# Nanobody design against a bacterial DUF1905 domain-containing protein

Target sequence: MKPKTYTFKAKLWIYPGNTAWHFVTINKVLAKKINDDRMEPRGGWGSIPMTVSVGDTVWDTSIFWSKDGTFLLPIKNEVRKKEGIYADDTVHVTLATRHR

Starting nanobody, numbered sequentially along the chain: EVQLVESGGGLVQAGDSLRLSCTASGRTFSRYPMAWFRQAPGKEREFVSVILASGGLTDYADSVRGRFSISADSAKNTVYLQMNSLKPEDTAVYYCAVARDILVFGKRDQLGDAHWGQGTQVTVSS

All structures and binding effects here are computed predictions that would need confirming by experiment.

## Round 1

Problem: The parent, meaning the best design so far, is initially the starting nanobody. Its Gly55 (CDR2) grazes target Thr61 and Phe64, and its Phe105 (CDR3) grazes target Tyr15. What follows from changing glycine 55 to leucine and phenylalanine 105 to lysine?

Solution: Predicted affinity falls sharply, so the parent stays. No reliable binding arrangement emerges. Position 55 may lack room for a side chain, though either substitution could be responsible.

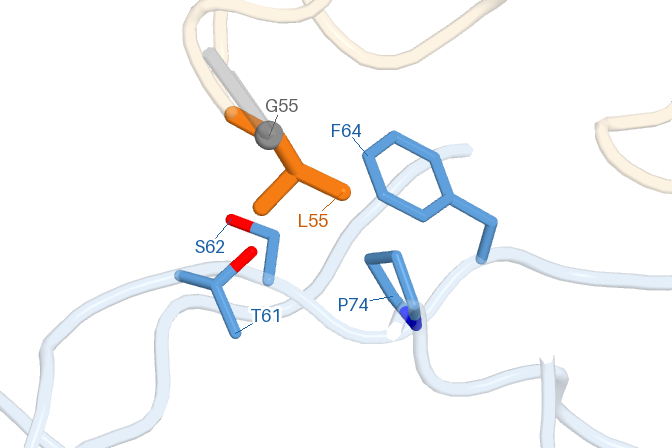
Glycine 55 to leucine, overlaid on the parent's pose near target Thr61 and Phe64; close-ups show old side chains gray, new ones orange and target residues blue. Dashes in these pictures mark polar contacts in a single prediction; the discussion ignores those that don't recur across predictions.

## Round 2

Problem: In CDR3, Ile102 touches target Phe23, Phe64 and Leu72 and hydrogen-bonds through its backbone to Tyr15. The nanobody's Leu103 touches target Trp13, Tyr15, Pro16 and Leu72. What if we change isoleucine 102 to valine and leucine 103 to valine?

Solution: The parent is kept, as predicted affinity falls steeply. The variant's placement is uncertain. Shortening both side chains may leave this hydrophobic patch underfilled.

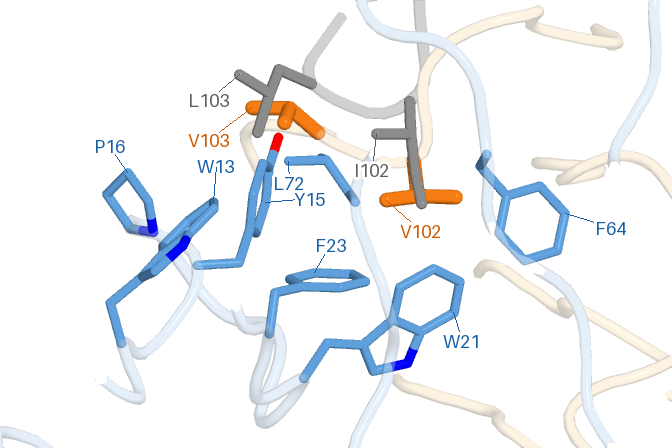
Isoleucine 102 and leucine 103 to valine, near target Trp13, Tyr15, Phe23 and Leu72.

## Round 3

Problem: In CDR2, Ser54 hydrogen-bonds to target Ser47, while Asp59 rests against target Thr19 and Trp21. How do serine 54 to histidine and aspartate 59 to histidine fare?

Solution: Predicted affinity falls, and neither is retained. His59 gains hydrogen bonds to the target backbone at Asn18 and Thr19, but His54 only brushes the target. Losing the serine's hydrogen bond may outweigh the gain.

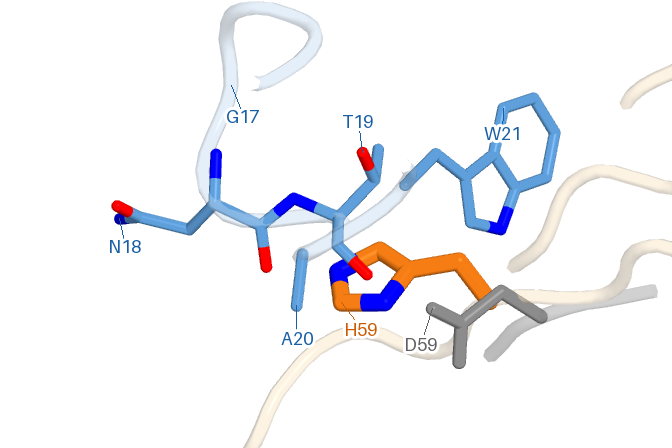
Aspartate 59 to histidine, beside target Asn18, Thr19 and Trp21.

## Round 4

Problem: The CDR2 residues Leu52 and Leu57 flank target Trp21, also touching target Phe64 and Pro74, respectively. What happens with leucine 52 to tryptophan and leucine 57 to isoleucine?

Solution: A large fall in predicted affinity leaves the parent in place. No dependable complex is modelled. Both replacements are hydrophobic, so shape is the likelier difficulty.

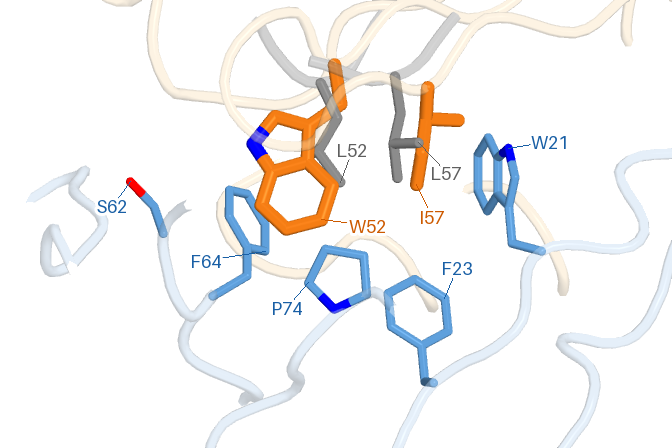
Leucine 52 to tryptophan and leucine 57 to isoleucine, around target Trp21, Phe64 and Pro74.

## Round 5

Problem: Thr58 (CDR2) skims target Trp21. Asp101 (CDR3) lies against target Trp65, Ser66 and Lys67, hydrogen-bonding to the lysine's backbone. What do threonine 58 to isoleucine and aspartate 101 to glutamine do?

Solution: Predicted affinity falls heavily, and both are dropped. The binding geometry is unresolved. Glutamine, longer and uncharged, may suit the surroundings of target Lys67 less well than aspartate.

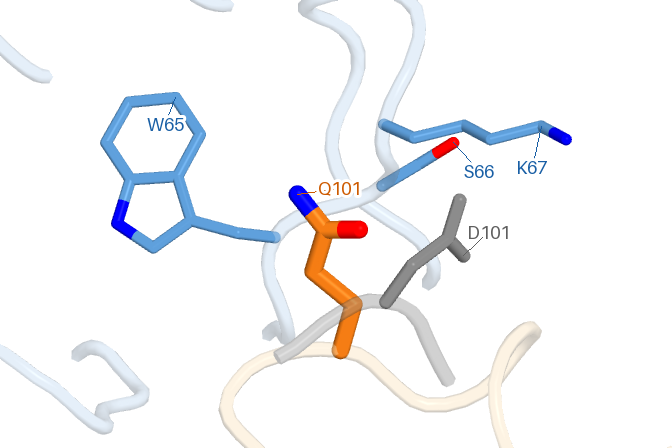
Aspartate 101 to glutamine, beside target Trp65, Ser66 and Lys67.

## Round 6

Problem: The nanobody's Leu52 contacts target Trp21 and Phe64, and its Ser54 hydrogen-bonds to target Ser47. What if we combine leucine 52 to tryptophan with serine 54 to valine?

Solution: The parent stands, because predicted affinity falls far below it. No convincing pose appears. Tryptophan may crowd the target's aromatic rings, and valine lacks serine's hydrogen-bonding hydroxyl.

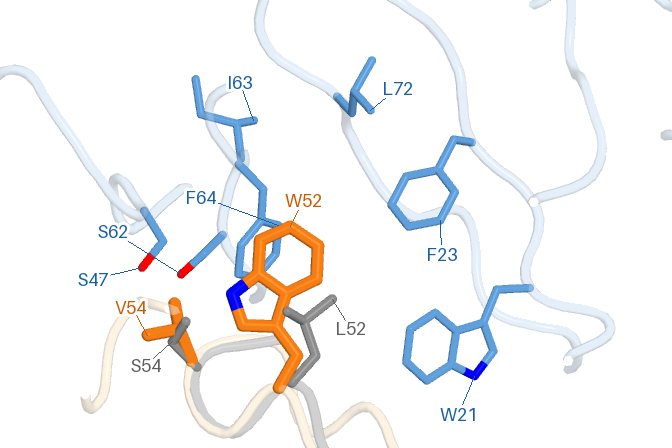
Leucine 52 to tryptophan and serine 54 to valine, overlaid on the parent's pose near target Trp21, Ser47 and Phe64.

## Round 7

Problem: The nanobody's Asp59 touches target Thr19 and Trp21, while Arg100 (CDR3) lies against target Trp45 and Trp65. How do aspartate 59 to glutamate and arginine 100 to leucine compare?

Solution: Predicted affinity falls, so the parent continues. Glu59 keeps the same neighbours, but Leu100 loses target Trp45 and scarcely reaches Trp65. Arginine's length and flat, charged tip probably suit these rings better.

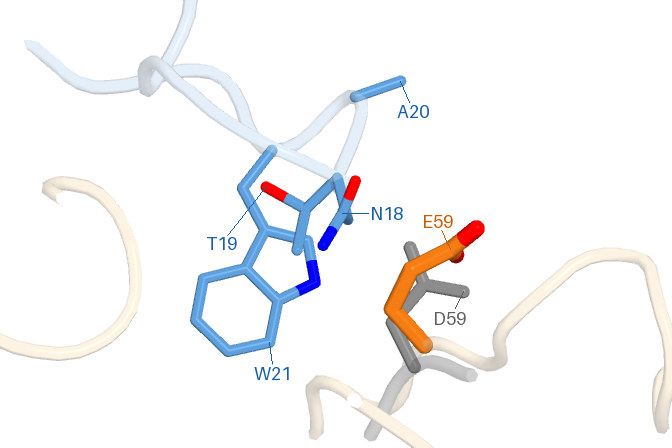
Aspartate 59 to glutamate, beside target Thr19 and Trp21.

## Round 8

Problem: With the nanobody's Asp59 still on target Thr19 and Trp21, and its Arg100 on target Trp45 and Trp65, what comes of aspartate 59 to valine and arginine 100 to tyrosine?

Solution: This pair is discarded after a steep fall in predicted affinity. The nanobody cannot be placed reliably. A ring may be no substitute for arginine, or valine may suit the polar target loop poorly.

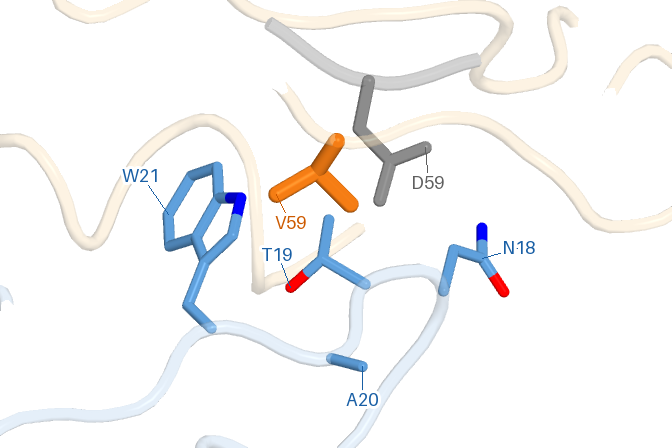
Aspartate 59 to valine, near target Asn18, Thr19 and Trp21.

## Round 9

Problem: The nanobody's Leu52 meets target Trp21 and Phe64, and its Arg100 meets target Trp45 and Trp65. What about leucine 52 to tyrosine with arginine 100 to lysine?

Solution: Predicted affinity falls markedly, and the parent remains. No trustworthy pose is found. Position 52 may be too tight for a ring, and lysine preserves arginine's charge but not its flat stacking surface.

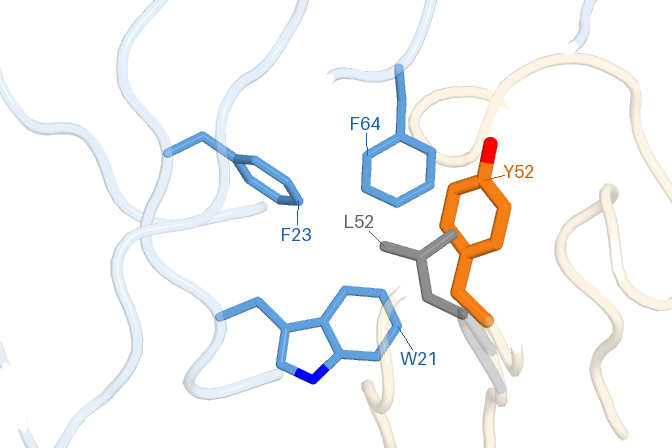
Leucine 52 to tyrosine, among target Trp21, Phe23 and Phe64.

## Round 10

Problem: Tyr32 (CDR1) rests on target Gly46. The nanobody's Ile102 touches target Phe23, Phe64 and Leu72, with a backbone hydrogen bond to Tyr15. What results from tyrosine 32 to tryptophan and isoleucine 102 to valine?

Solution: Predicted affinity rises, and this variant becomes the parent. Trp32 adds packing and a hydrogen bond to the backbone of target Gly44. Val102 loses target Phe23 but gains a backbone-to-backbone hydrogen bond with target Trp65. Either could help. Valine's acceptance here suggests that position 103 was the difficulty in round 2.

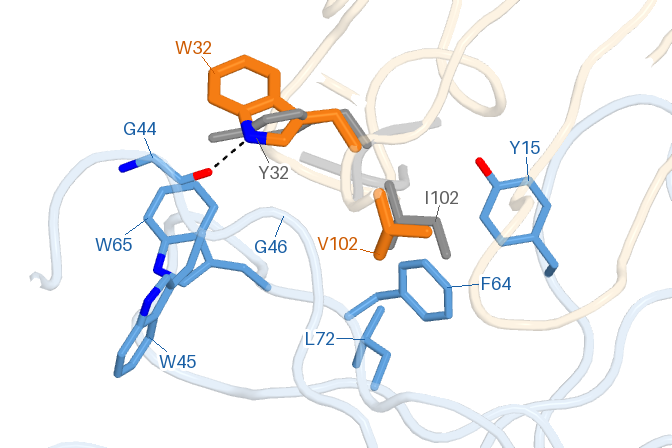
Tyrosine 32 to tryptophan and isoleucine 102 to valine, with target Gly44, Gly46, Phe64 and Trp65.

## Round 11

Problem: Arg31 (CDR1) now forms a salt bridge with target Glu40, sits near Arg38, touches Trp45 and hydrogen-bonds to Ser47. The nanobody's Leu57 touches target Trp21 and Pro74. What follows from arginine 31 to glutamine and leucine 57 to tryptophan?

Solution: Predicted affinity falls sharply, so neither is kept. The complex is too uncertain to read. Glutamine cannot form the salt bridge, and tryptophan may overfill position 57.

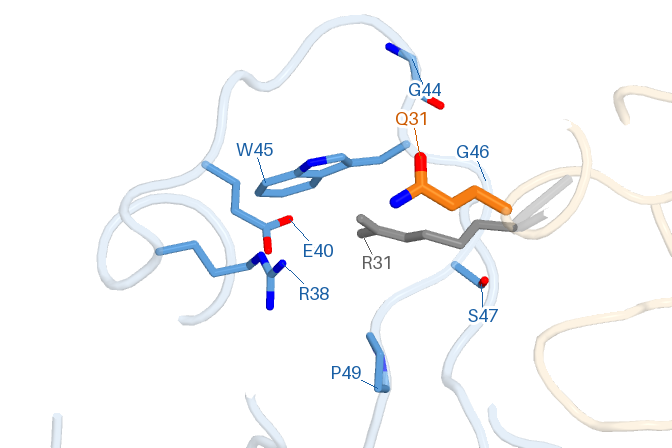
Arginine 31 to glutamine, overlaid on the parent's pose near target Arg38, Glu40 and Ser47.

## Round 12

Problem: The nanobody's Leu57 contacts target Trp21 and Pro74, and Lys107 (CDR3) contacts target Pro16. How do leucine 57 to isoleucine and lysine 107 to phenylalanine fare?

Solution: The parent survives, with predicted affinity falling a long way. Both new residues keep the same target neighbours, so the contacts do not explain the loss.

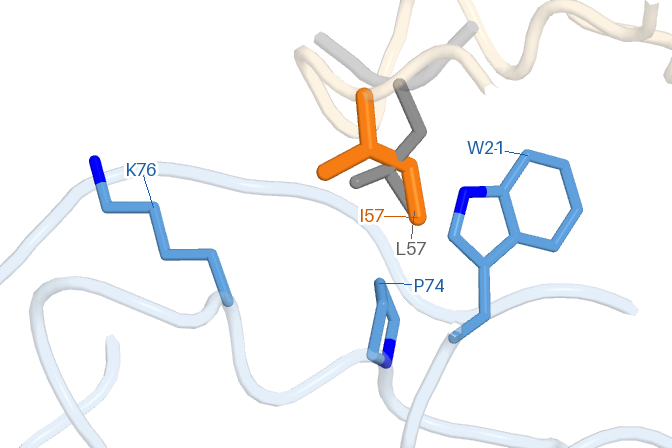
Leucine 57 to isoleucine, beside target Trp21 and Pro74.

## Round 13

Problem: The nanobody's Ser54 hydrogen-bonds to target Ser47 and, through its backbone, to Ser62. Its Lys107 touches target Pro16. What if we pair serine 54 to alanine with lysine 107 to phenylalanine?

Solution: Predicted affinity falls, and the parent is unchanged. Ala54 keeps the backbone bond and touches target Phe64, while Phe107 stays on target Pro16. The lost bond to target Ser47 is a plausible cost, although Phe107 may contribute.

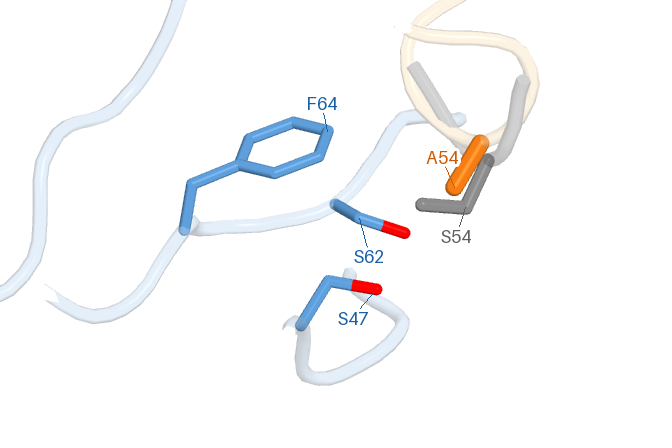
Serine 54 to alanine, with target Ser47, Ser62 and Phe64.

## Round 14

Problem: The nanobody's Gly55 lightly contacts target Thr61, Ser62 and Phe64, and its Phe105 brushes target Tyr15. What do glycine 55 to asparagine and phenylalanine 105 to leucine bring?

Solution: They bring a large fall in predicted affinity and are set aside. No clear pose emerges. As in round 1, these lightly contacting residues may matter for loop shape, though their roles cannot be separated.

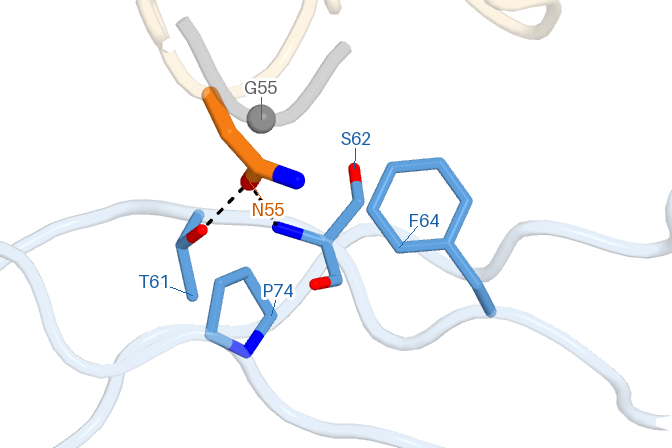
Glycine 55 to asparagine, near target Thr61, Ser62 and Phe64.

## Round 15

Problem: Val50 (CDR2) touches target Trp21. The nanobody's Arg100 lies against target Trp45 and Trp65 and hydrogen-bonds to the Trp45 backbone. What happens with valine 50 to tyrosine and arginine 100 to tyrosine?

Solution: Predicted affinity falls steeply, leaving the parent ahead. The docking is unreliable. Tyrosine may be too large at position 50, and it probably cannot reproduce arginine's interactions at 100.

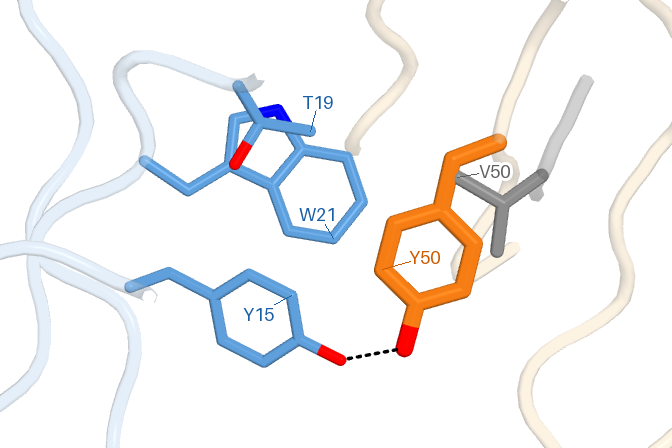
Valine 50 to tyrosine, near target Tyr15 and Trp21.

## Round 16

Problem: The nanobody's Ser54 hydrogen-bonds to target Ser47 and Ser62, and its Asp59 touches target Thr19 and Trp21. How do serine 54 to alanine and aspartate 59 to glutamate behave together?

Solution: Both are rejected, as predicted affinity falls heavily. Ala54 again trades the bond to target Ser47 for contact with Phe64, and Glu59 keeps its neighbours. The missing hydroxyl may matter, but these modest changes hardly explain so large a loss.

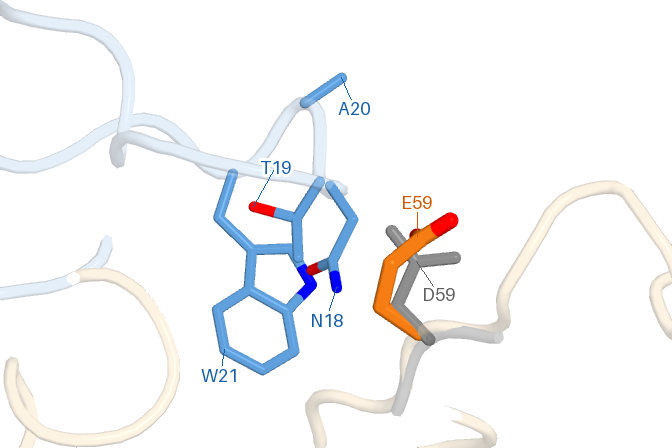
Aspartate 59 to glutamate, next to target Thr19 and Trp21.

## Round 17

Problem: The nanobody's Arg31 pairs with target Glu40 and contacts Trp45 and Ser47. Asp113 (CDR3) forms a salt bridge with target Lys67. What comes of arginine 31 to lysine and aspartate 113 to tyrosine?

Solution: Predicted affinity falls sharply, and the parent holds. Lys31 only grazes target Ser47 and Phe64, and Tyr113 makes no lasting contact. The nanobody shifts, gaining some contacts but pulling its Asp59 off target Trp21 and its Arg100 off target Trp45. Losing both salt bridges may loosen its anchoring.

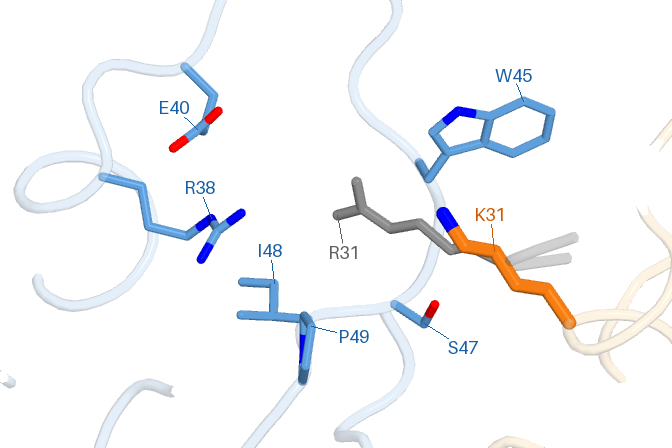
Arginine 31 to lysine, near target Glu40, Trp45 and Ser47.

## Round 18

Problem: The nanobody's Trp32 covers target Gly44 and Gly46, hydrogen-bonding to the Gly44 backbone, and its Val50 touches target Trp21. What results from tryptophan 32 to serine and valine 50 to leucine?

Solution: Predicted affinity rises, and both are carried forward. Ser32 touches target Trp45 and hydrogen-bonds to the Gly46 backbone, while Leu50 reaches target Tyr15 as well as Trp21. The nanobody's Phe29 gains target Trp45 and its Leu52 gains Phe23, although Val102 loses target Phe64 and its bond to Trp65. Closer packing around the target's aromatic residues may explain the gain, but neither substitution is tested alone.

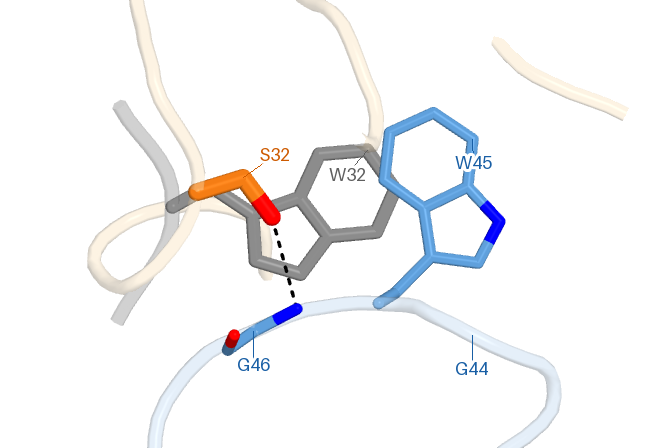
Tryptophan 32 to serine, beside target Gly44, Trp45 and Gly46.

## The final design

The round 18 variant is the best overall, with a confidently modelled interface and predicted affinity far above the start. Its net substitutions are tyrosine 32 to serine, valine 50 to leucine and isoleucine 102 to valine.

Final sequence: EVQLVESGGGLVQAGDSLRLSCTASGRTFSRSPMAWFRQAPGKEREFVSLILASGGLTDYADSVRGRFSISADSAKNTVYLQMNSLKPEDTAVYYCAVARDVLVFGKRDQLGDAHWGQGTQVTVSS

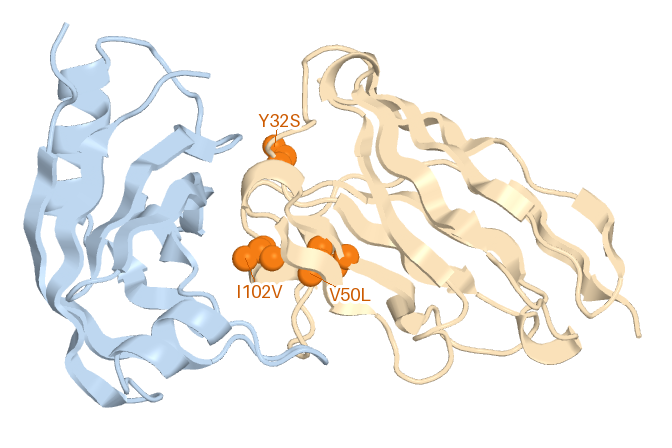
The final complex, with the target pale blue, the nanobody pale orange and side chains that differ from the start as orange spheres.

## What this target wants

Because substitutions come in pairs, these preferences are inferences. The predictions favor aliphatic side chains against the target's aromatic surface: nanobody Leu50, Leu52 and Leu57 around target Trp21, and Val102 and Leu103 at target Tyr15.

At the target's Gly44 to Gly46 loop, they favor a residue at nanobody position 32 that hydrogen-bonds to the backbone, as serine and tryptophan do. Target Trp45 is best surrounded by nanobody Phe29, Ser32 and Arg100. Short polar residues suit the other anchors: Ser54 for target Ser47, Asp59 for target Asn18 and Thr19, and Asp101 for target Ser66 and Lys67.

The predictions argue against aromatic rings at nanobody positions 50, 52 and 57, against shortening Leu103, and against replacing Arg31, Ser54, Gly55 or Arg100. Even conservative substitutions, such as arginine to lysine, accompany large falls in predicted affinity.